The target is the bacterial large ribosomal subunit protein bL21.

Target sequence: MYAIIETGGKQYRVSPGDVVEVEKLPQEEGAPVTFDRVLLVADGEKVQVGNPFLPGVTVKGTLLGQIKGKKIIVFKYRAKTNYRRKKGHRQRLSRVRIESIEG

Starting nanobody, numbered sequentially rather than by an antibody scheme: EVQLVESGGGLVQPGGSLRLSCAASGFTFNVAAMAWFRQAPGKEREGVSGIRILSGSTYYADSVKGRFTISSDNAKNTVYLQMNSLRPEDTAVYYCARLRTLNKDLLSASYVAYWGKGTLVTVSS

A model of the two together, with the target as the first chain:
């Protein structure tokens, strides 16, 4: 059994017991996490797809830690001034253990 | 609001049959996990049978395997328990339940989110 969740503008395939790294969440370490934007649930070969989300379906997890991801380069451009700036960023992520799919 | 309405209980002779129905509303039935529990006088409530609606996967307590069949009619949002070869020890109040979780033991009361009111089944000569 797995679900597809959406958080932080990205989609993740999750199964109970997985540890996933998602866009930074505000919770403290050890706190429960609920993902309520569930696009799809699969049980064996059967799949239920949402429109776009499955109402009343959630994925529960435990926040394990806040981490920094791979460094990325972001270009900033201002059309009116023709100004261009190169800036490095680190994507902030949260490690979450997936506990259950709930419906 | 979530509602679970059981029907079909009654008095039946040993060796007889009954079919219980549970009409469900107020949630997304197609992805739900549903179960039947029972409570005999002086005993704890125990899981009887469970079903994950999406896959149609079914689960049974050892005491009812081969005698009871759980099924669903997804168009009617209804779960059934066909009880055959009934014994006096099957006498109990039978409860329809909706599980909170889809991936845990469907026969564990600790994962039940909503209970029906129950329907009495009496197996006696």
């Amino acid at each position: 059994m797995y679900a597809i969740i959406e958080t932080g503008g990205k989609q993740y395939r999750v199964s109970p017991g997985d540890v996933v790294e998602v866009e930074k969440l505000p919770q403290e370490e050890g706190a429960p996490v609920t993902f309520d934007r569930v696009l799809l649930v699969a049980d064996g070969e059967k799949v239920q797809v949402g429109n776009p989300f499955l109402p009343g379906v959630t994925v529960k997890g435990t926040l394990l830690g806040q981490i920094k991801g791979k460094k990325i380069i972001v270009f900033k451009y201002r059309a009116k001034t023709n100004y261009r700036r190169k800036k490095g960023h680190r994507q902030r992520l949260s490690r979450v253990r997936i506990e259950s799919i709930e419906g | 609001e979530v509602q679970l309405v059981e029907s079909g209980g009654g008095l039946v002779q040993p060796g007889g049959s009954l079919r219980l129905s549970c009409a469900a509303s107020g949630f997304t039935f197609n992805v739900a996990a549903m179960a039947w529990f029972r409570q005999a006088p002086g005993k704890e409530r125990e899981g009887v049978s469970g079903i994950r609606i999406l896959s149609g996967s079914t689960y049974y307590a050892d005491s009812v395997k081969g005698r009871f069949t759980i099924s669903s009619d997804n168009a009617k949002n209804t779960v059934y328990l066909q009880m055959n070869s009934l014994r006096p020890e099957d006498t109990a109040v039978y409860y329809c339940a909706r599980l909170r979780t889809l991936n845990k033991d469907l026969l564990s009361a600790s994962y039940v989110a909503y209970w029906g009111k129950g329907t009495l089944v009496t197996v006696s000569s």

All structures here are computed, and each change in binding reflects how a prediction rates the variant's interface, not a measurement.

## Arg52Ser and Arg98Lys

The starting nanobody is the first reference. Its Arg52, in CDR2, forms a salt bridge with target Asp43 and lies against Met1, while Arg98, in CDR3, hydrogen-bonds to the backbone of target Gly103. With both edited, the variant is predicted to bind more weakly. Lys98 keeps the bond, but Ser52 only grazes Asp43. The missing salt bridge is the likelier cause, though the pair cannot prove it.

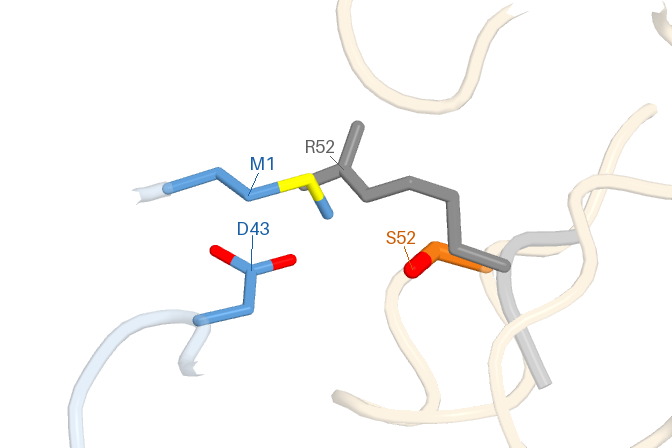
Arg52Ser beside target Met1 and Asp43, with the old side chain gray, the new one orange and target residues blue. In every panel, a dashed line is a polar contact in that particular model; the text goes by what most predictions agree on, which may be fewer bonds.

## Leu54Gly

Binder Leu54, in CDR2, rests on target strand residues Val41, Asp43, Lys46, Val47 and Gln48. Glycine brings a large predicted loss. It merely brushes Lys46 and Gln48, and contacts shift in the other loops. Removing the side chain probably strips away nonpolar packing that seats the binder.

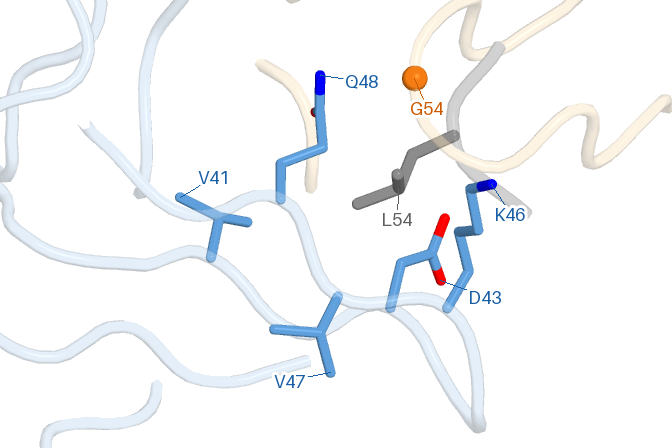
Leu54Gly with target Val41, Asp43 and Lys46 to Gln48.

## Ser55Arg

Binder Ser55, also in CDR2, touches target Asp43 and hydrogen-bonds to it. Arginine here gives a predicted loss. It still touches Asp43 but forms neither a hydrogen bond nor a salt bridge, suggesting that a short, well-placed donor matters more than opposite charge.

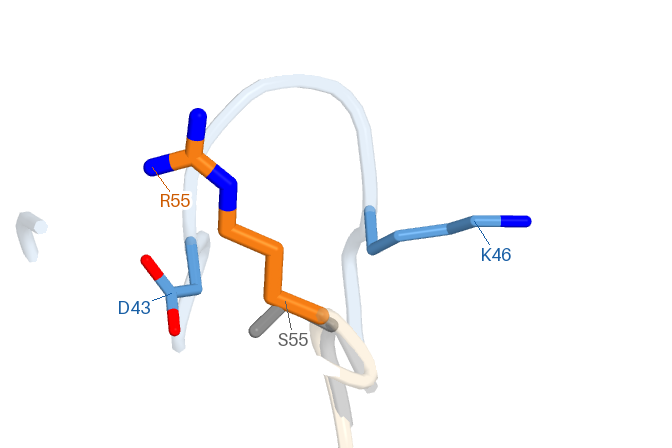
Ser55Arg with target Asp43 and Lys46.

## Thr28Trp and Leu102Tyr

Thr28, in CDR1, hydrogen-bonds to the backbone of target Pro55. Leu102, in CDR3, contacts target Met1 and Ile101 and pairs backbones with the latter. The double edit is predicted to bind far more weakly. No reliable binding arrangement emerges, so crowding by either ring is only a guess.

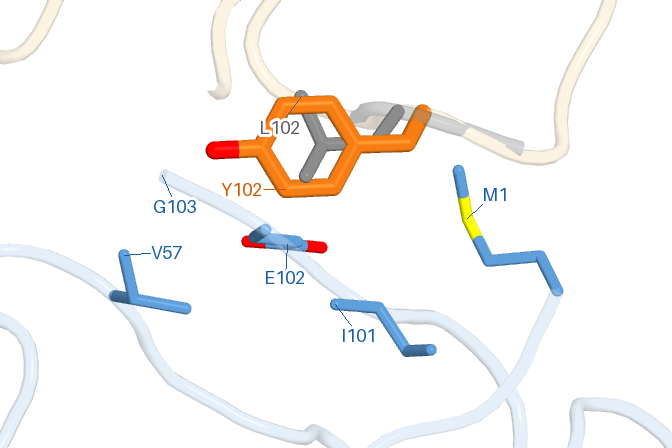
Leu102Tyr with target Met1, Val57 and Ile101 to Gly103.

## Leu54Met

This edit puts methionine in place of the binder leucine lying across the target's strands. Predicted binding weakens. Met54 retains Val41, Asp43 and Gln48 and reaches Ala42, but leaves Lys46 and Val47. Hydrophobicity alone seems insufficient, and leucine's branched shape may fit better.

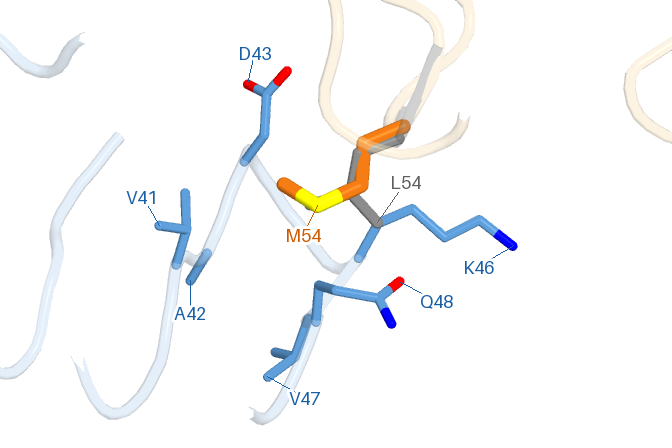
Leu54Met with target Val41 to Asp43 and Lys46 to Gln48.

## Asn103Asp

Asn103, in CDR3, sits against target Pro16 and Ser100 and hydrogen-bonds to the backbone of Ile101. Aspartate yields a predicted gain, and this variant becomes the reference. Asp103 keeps those contacts while its neighbors add more: binder Leu102 meets target Glu102, and binder Lys104 touches target Ser100 and bonds to the backbone of Glu99. The similarly sized carboxylate may settle the loop along this strand.

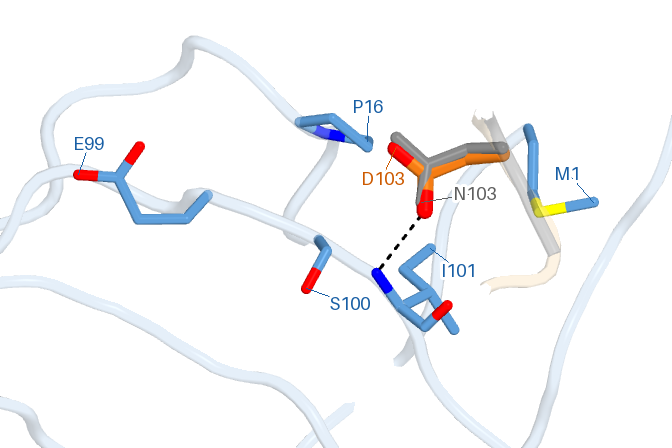
Asn103Asp with target Met1, Pro16 and Glu99 to Ile101.

## Arg52Tyr and Asp103Asn

Tyrosine replaces the binder arginine that contacts target Met1 and pairs with Asp43, while position 103, against target Pro16, Ser100 and Ile101, returns to asparagine. The predicted loss is large, and the binder cannot be placed with confidence. Asparagine was compatible with the starting complex, so suspicion falls on Tyr52, which cannot form the salt bridge, but both edits may contribute.

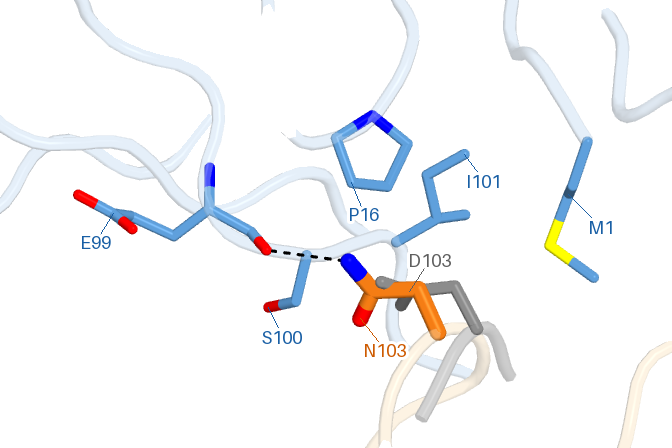
Asp103Asn with target Met1, Pro16 and Glu99 to Ile101.

## Val31Thr and Ile53Thr

Val31, in CDR1, leans on target Gln48, whereas Ile53, in CDR2, has no consistent contact with the target. The variant is predicted to bind more tightly, and both edits enter the reference. Thr31 still meets Gln48 and Thr53 still makes no lasting contact, so the contacts neither explain the gain nor show which edit supplies it.

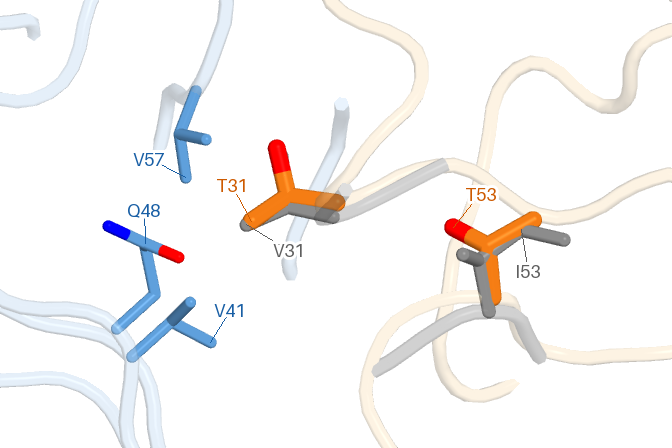
Val31Thr and Ile53Thr with target Val41, Gln48 and Val57.

## Arg98Lys

The binder arginine that bonds to the backbone of target Gly103 is now edited alone. A predicted gain follows, and Lys98 is carried forward. The bond persists, and binder Ser55 additionally touches target Lys46. The slimmer cationic side chain may fit the target's chain end better. Although the background has changed, this also points to Arg52Ser as the cause of the first variant's loss.

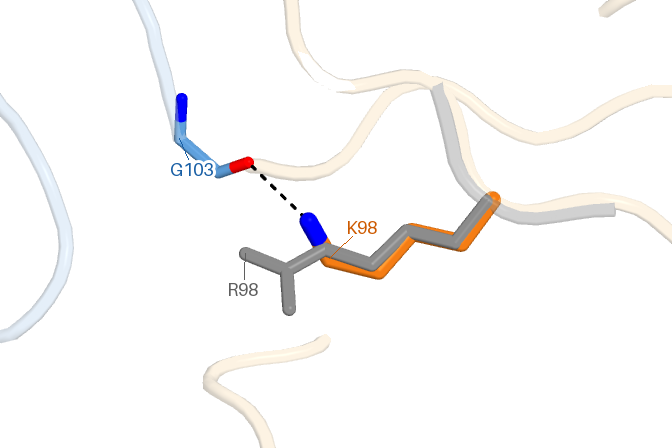
Arg98Lys with target Gly103.

## Ser57Pro

Binder Ser57, in CDR2, makes only glancing contact with target Asp43. With proline, the nanobody is predicted to bind more weakly. The contact remains marginal and offers no explanation, though proline might strain the loop that presents Arg52 and Ser55.

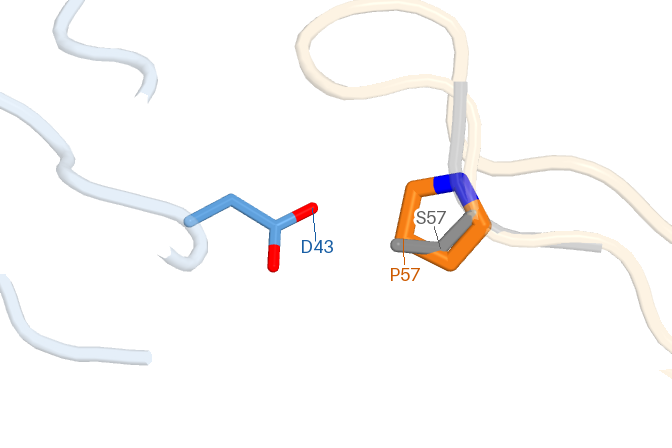
Ser57Pro with target Asp43.

## Thr28Tyr

Tyrosine replaces the CDR1 threonine bonded to the backbone of target Pro55. Predicted binding is essentially unchanged, and the reference keeps Thr28. Tyr28 lies against target Pro55 and Gln48 and hydrogen-bonds to Gln48, but the Pro55 bond disappears, as does a bond from binder Asn30 to Gln48. These exchanges appear to cancel.

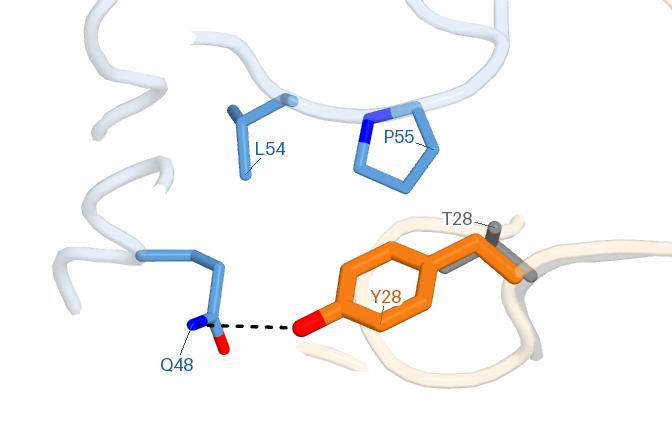
Thr28Tyr with the target's Gln48, Leu54 and Pro55.

## Asn30Leu

In the reference, Asn30 of CDR1 hydrogen-bonds to target Gln48. Leucine makes little difference to predicted binding and is not adopted. It rests against Gln48 instead, which suggests that nonpolar contact can stand in for this bond.

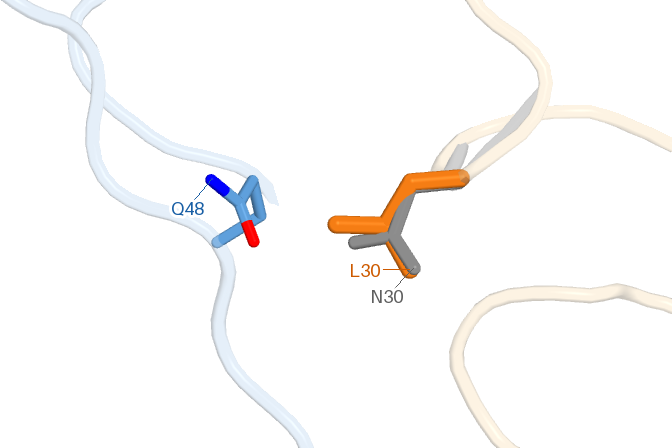
Asn30Leu with target Gln48.

## Leu54Arg

Binder Leu54 now contacts target Lys46, Val47 and Gln48. The arginine variant is predicted to bind much more weakly. Arg54 touches Gln48 and bonds to the backbone of Val47, but gives up the packing on Lys46 and Val47, and binder Asn30 loses its bond. A long, charged chain probably suits this patch poorly, especially beside the target's lysine.

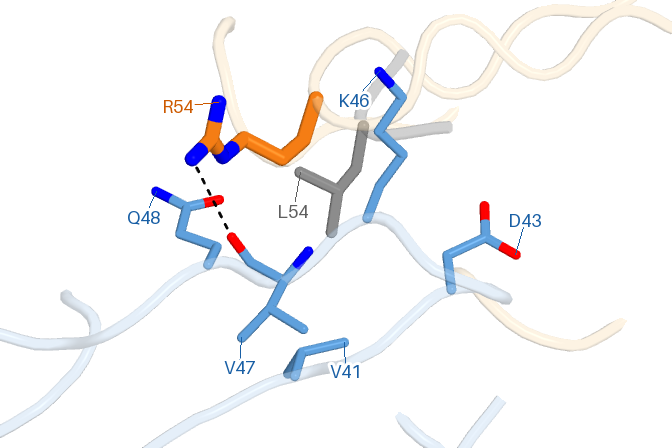
Leu54Arg with target Val41, Asp43 and Lys46 to Gln48.

## Thr101Arg

Thr101, in CDR3, lies against target Glu102. Editing it to arginine produces a predicted loss. Arg101 keeps that contact, touches target Ser100 and bonds to the backbone of Glu99, but binder Lys104 loses those same interactions and Arg52 leaves target Met1. The arginine seems to displace a neighbor rather than add to the interface.

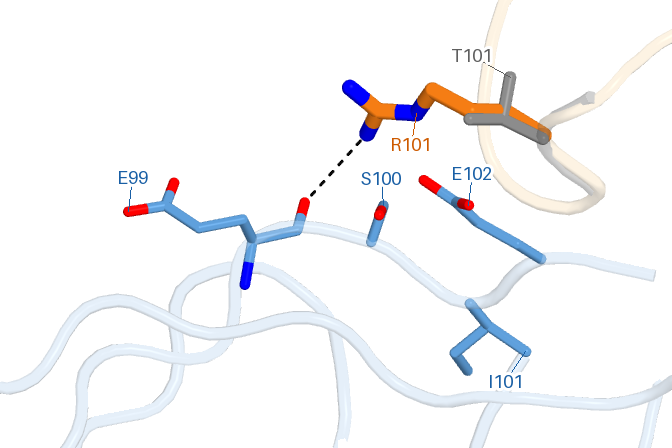
Thr101Arg with target Glu99 to Glu102.

## Thr101Arg and Lys104Tyr

The same edit beside target Glu102 is combined with one at binder Lys104, which touches target Ser100 and bonds to the backbone of Glu99. This variant is predicted to bind more weakly than the reference. Arg101 again takes over the lysine's partners, Tyr104 finds no stable contact, and Arg52 again leaves target Met1. Competition with the lysine is therefore unlikely to be arginine's only drawback.

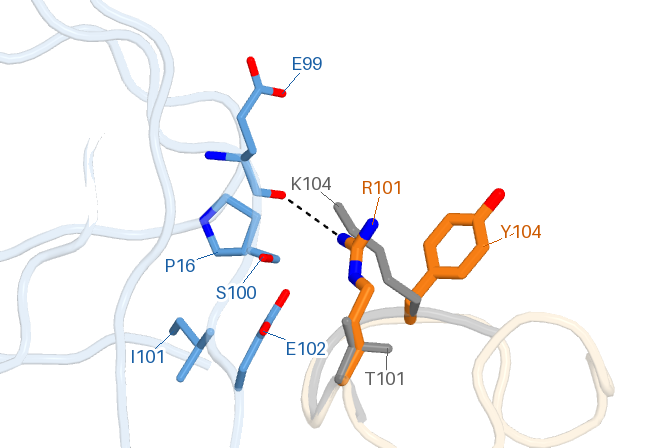
Thr101Arg and Lys104Tyr with target Pro16 and Glu99 to Glu102.

## Asp103Arg

Binder Asp103 nestles against target Pro16 and Ser100 and bonds to the backbone of Ile101. Arginine causes a large predicted loss. It holds no consistent target contact, and binder Arg100 loses its backbone pairing with target Gly103. Since asparagine and aspartate both fit, the site probably needs a short polar side chain, though charge reversal may also matter.

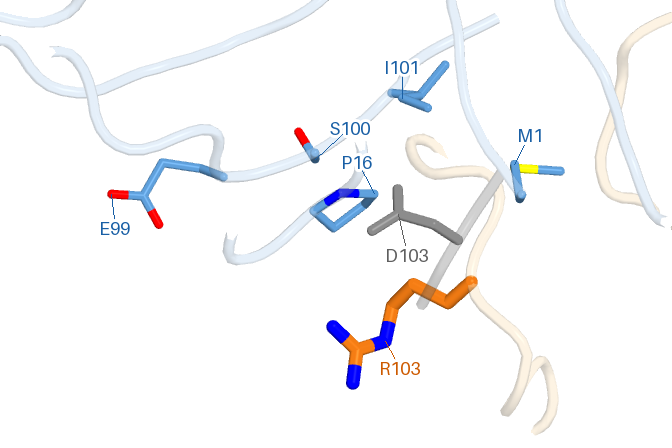
Asp103Arg with target Met1, Pro16 and Glu99 to Ile101.

## What the target wants

The best design carries Val31Thr, Ile53Thr, Arg98Lys and Asn103Asp. It has a confidently modelled interface and is predicted to bind far more tightly than the starting nanobody.

Final sequence: EVQLVESGGGLVQPGGSLRLSCAASGFTFNTAAMAWFRQAPGKEREGVSGIRTLSGSTYYADSVKGRFTISSDNAKNTVYLQMNSLRPEDTAVYYCAKLRTLDKDLLSASYVAYWGKGTLVTVSS

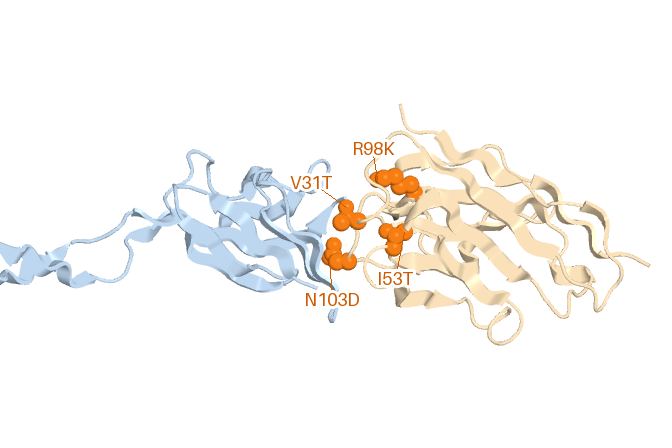
The final complex, with the target pale blue, the binder pale orange and the side chains that differ from the start as orange spheres.

The predictions favor a binder that grips two regions. On the target strands from Val41 to Gln48, they favor CDR2 with branched, nonpolar leucine at 54, and with Arg52 and a small hydrogen-bond donor at 55 addressing target Asp43. Along target Glu99 to Gly103, they favor CDR3 with lysine at 98, compact threonine at 101 and short, acidic aspartate at 103. Binder Arg100 and Leu102 pair with the target backbone there, and Arg100 forms a salt bridge with Glu102, though neither was varied alone.

CDR1 appears more tolerant at 28 and 30, and the threonines at 31 and 53 are supported only as a pair. The predictions disfavor glycine, methionine or arginine at 54, proline at 57 and, less certainly, replacing Arg52. They also disfavor arginine at 55, 101 or 103, even with acidic target residues nearby.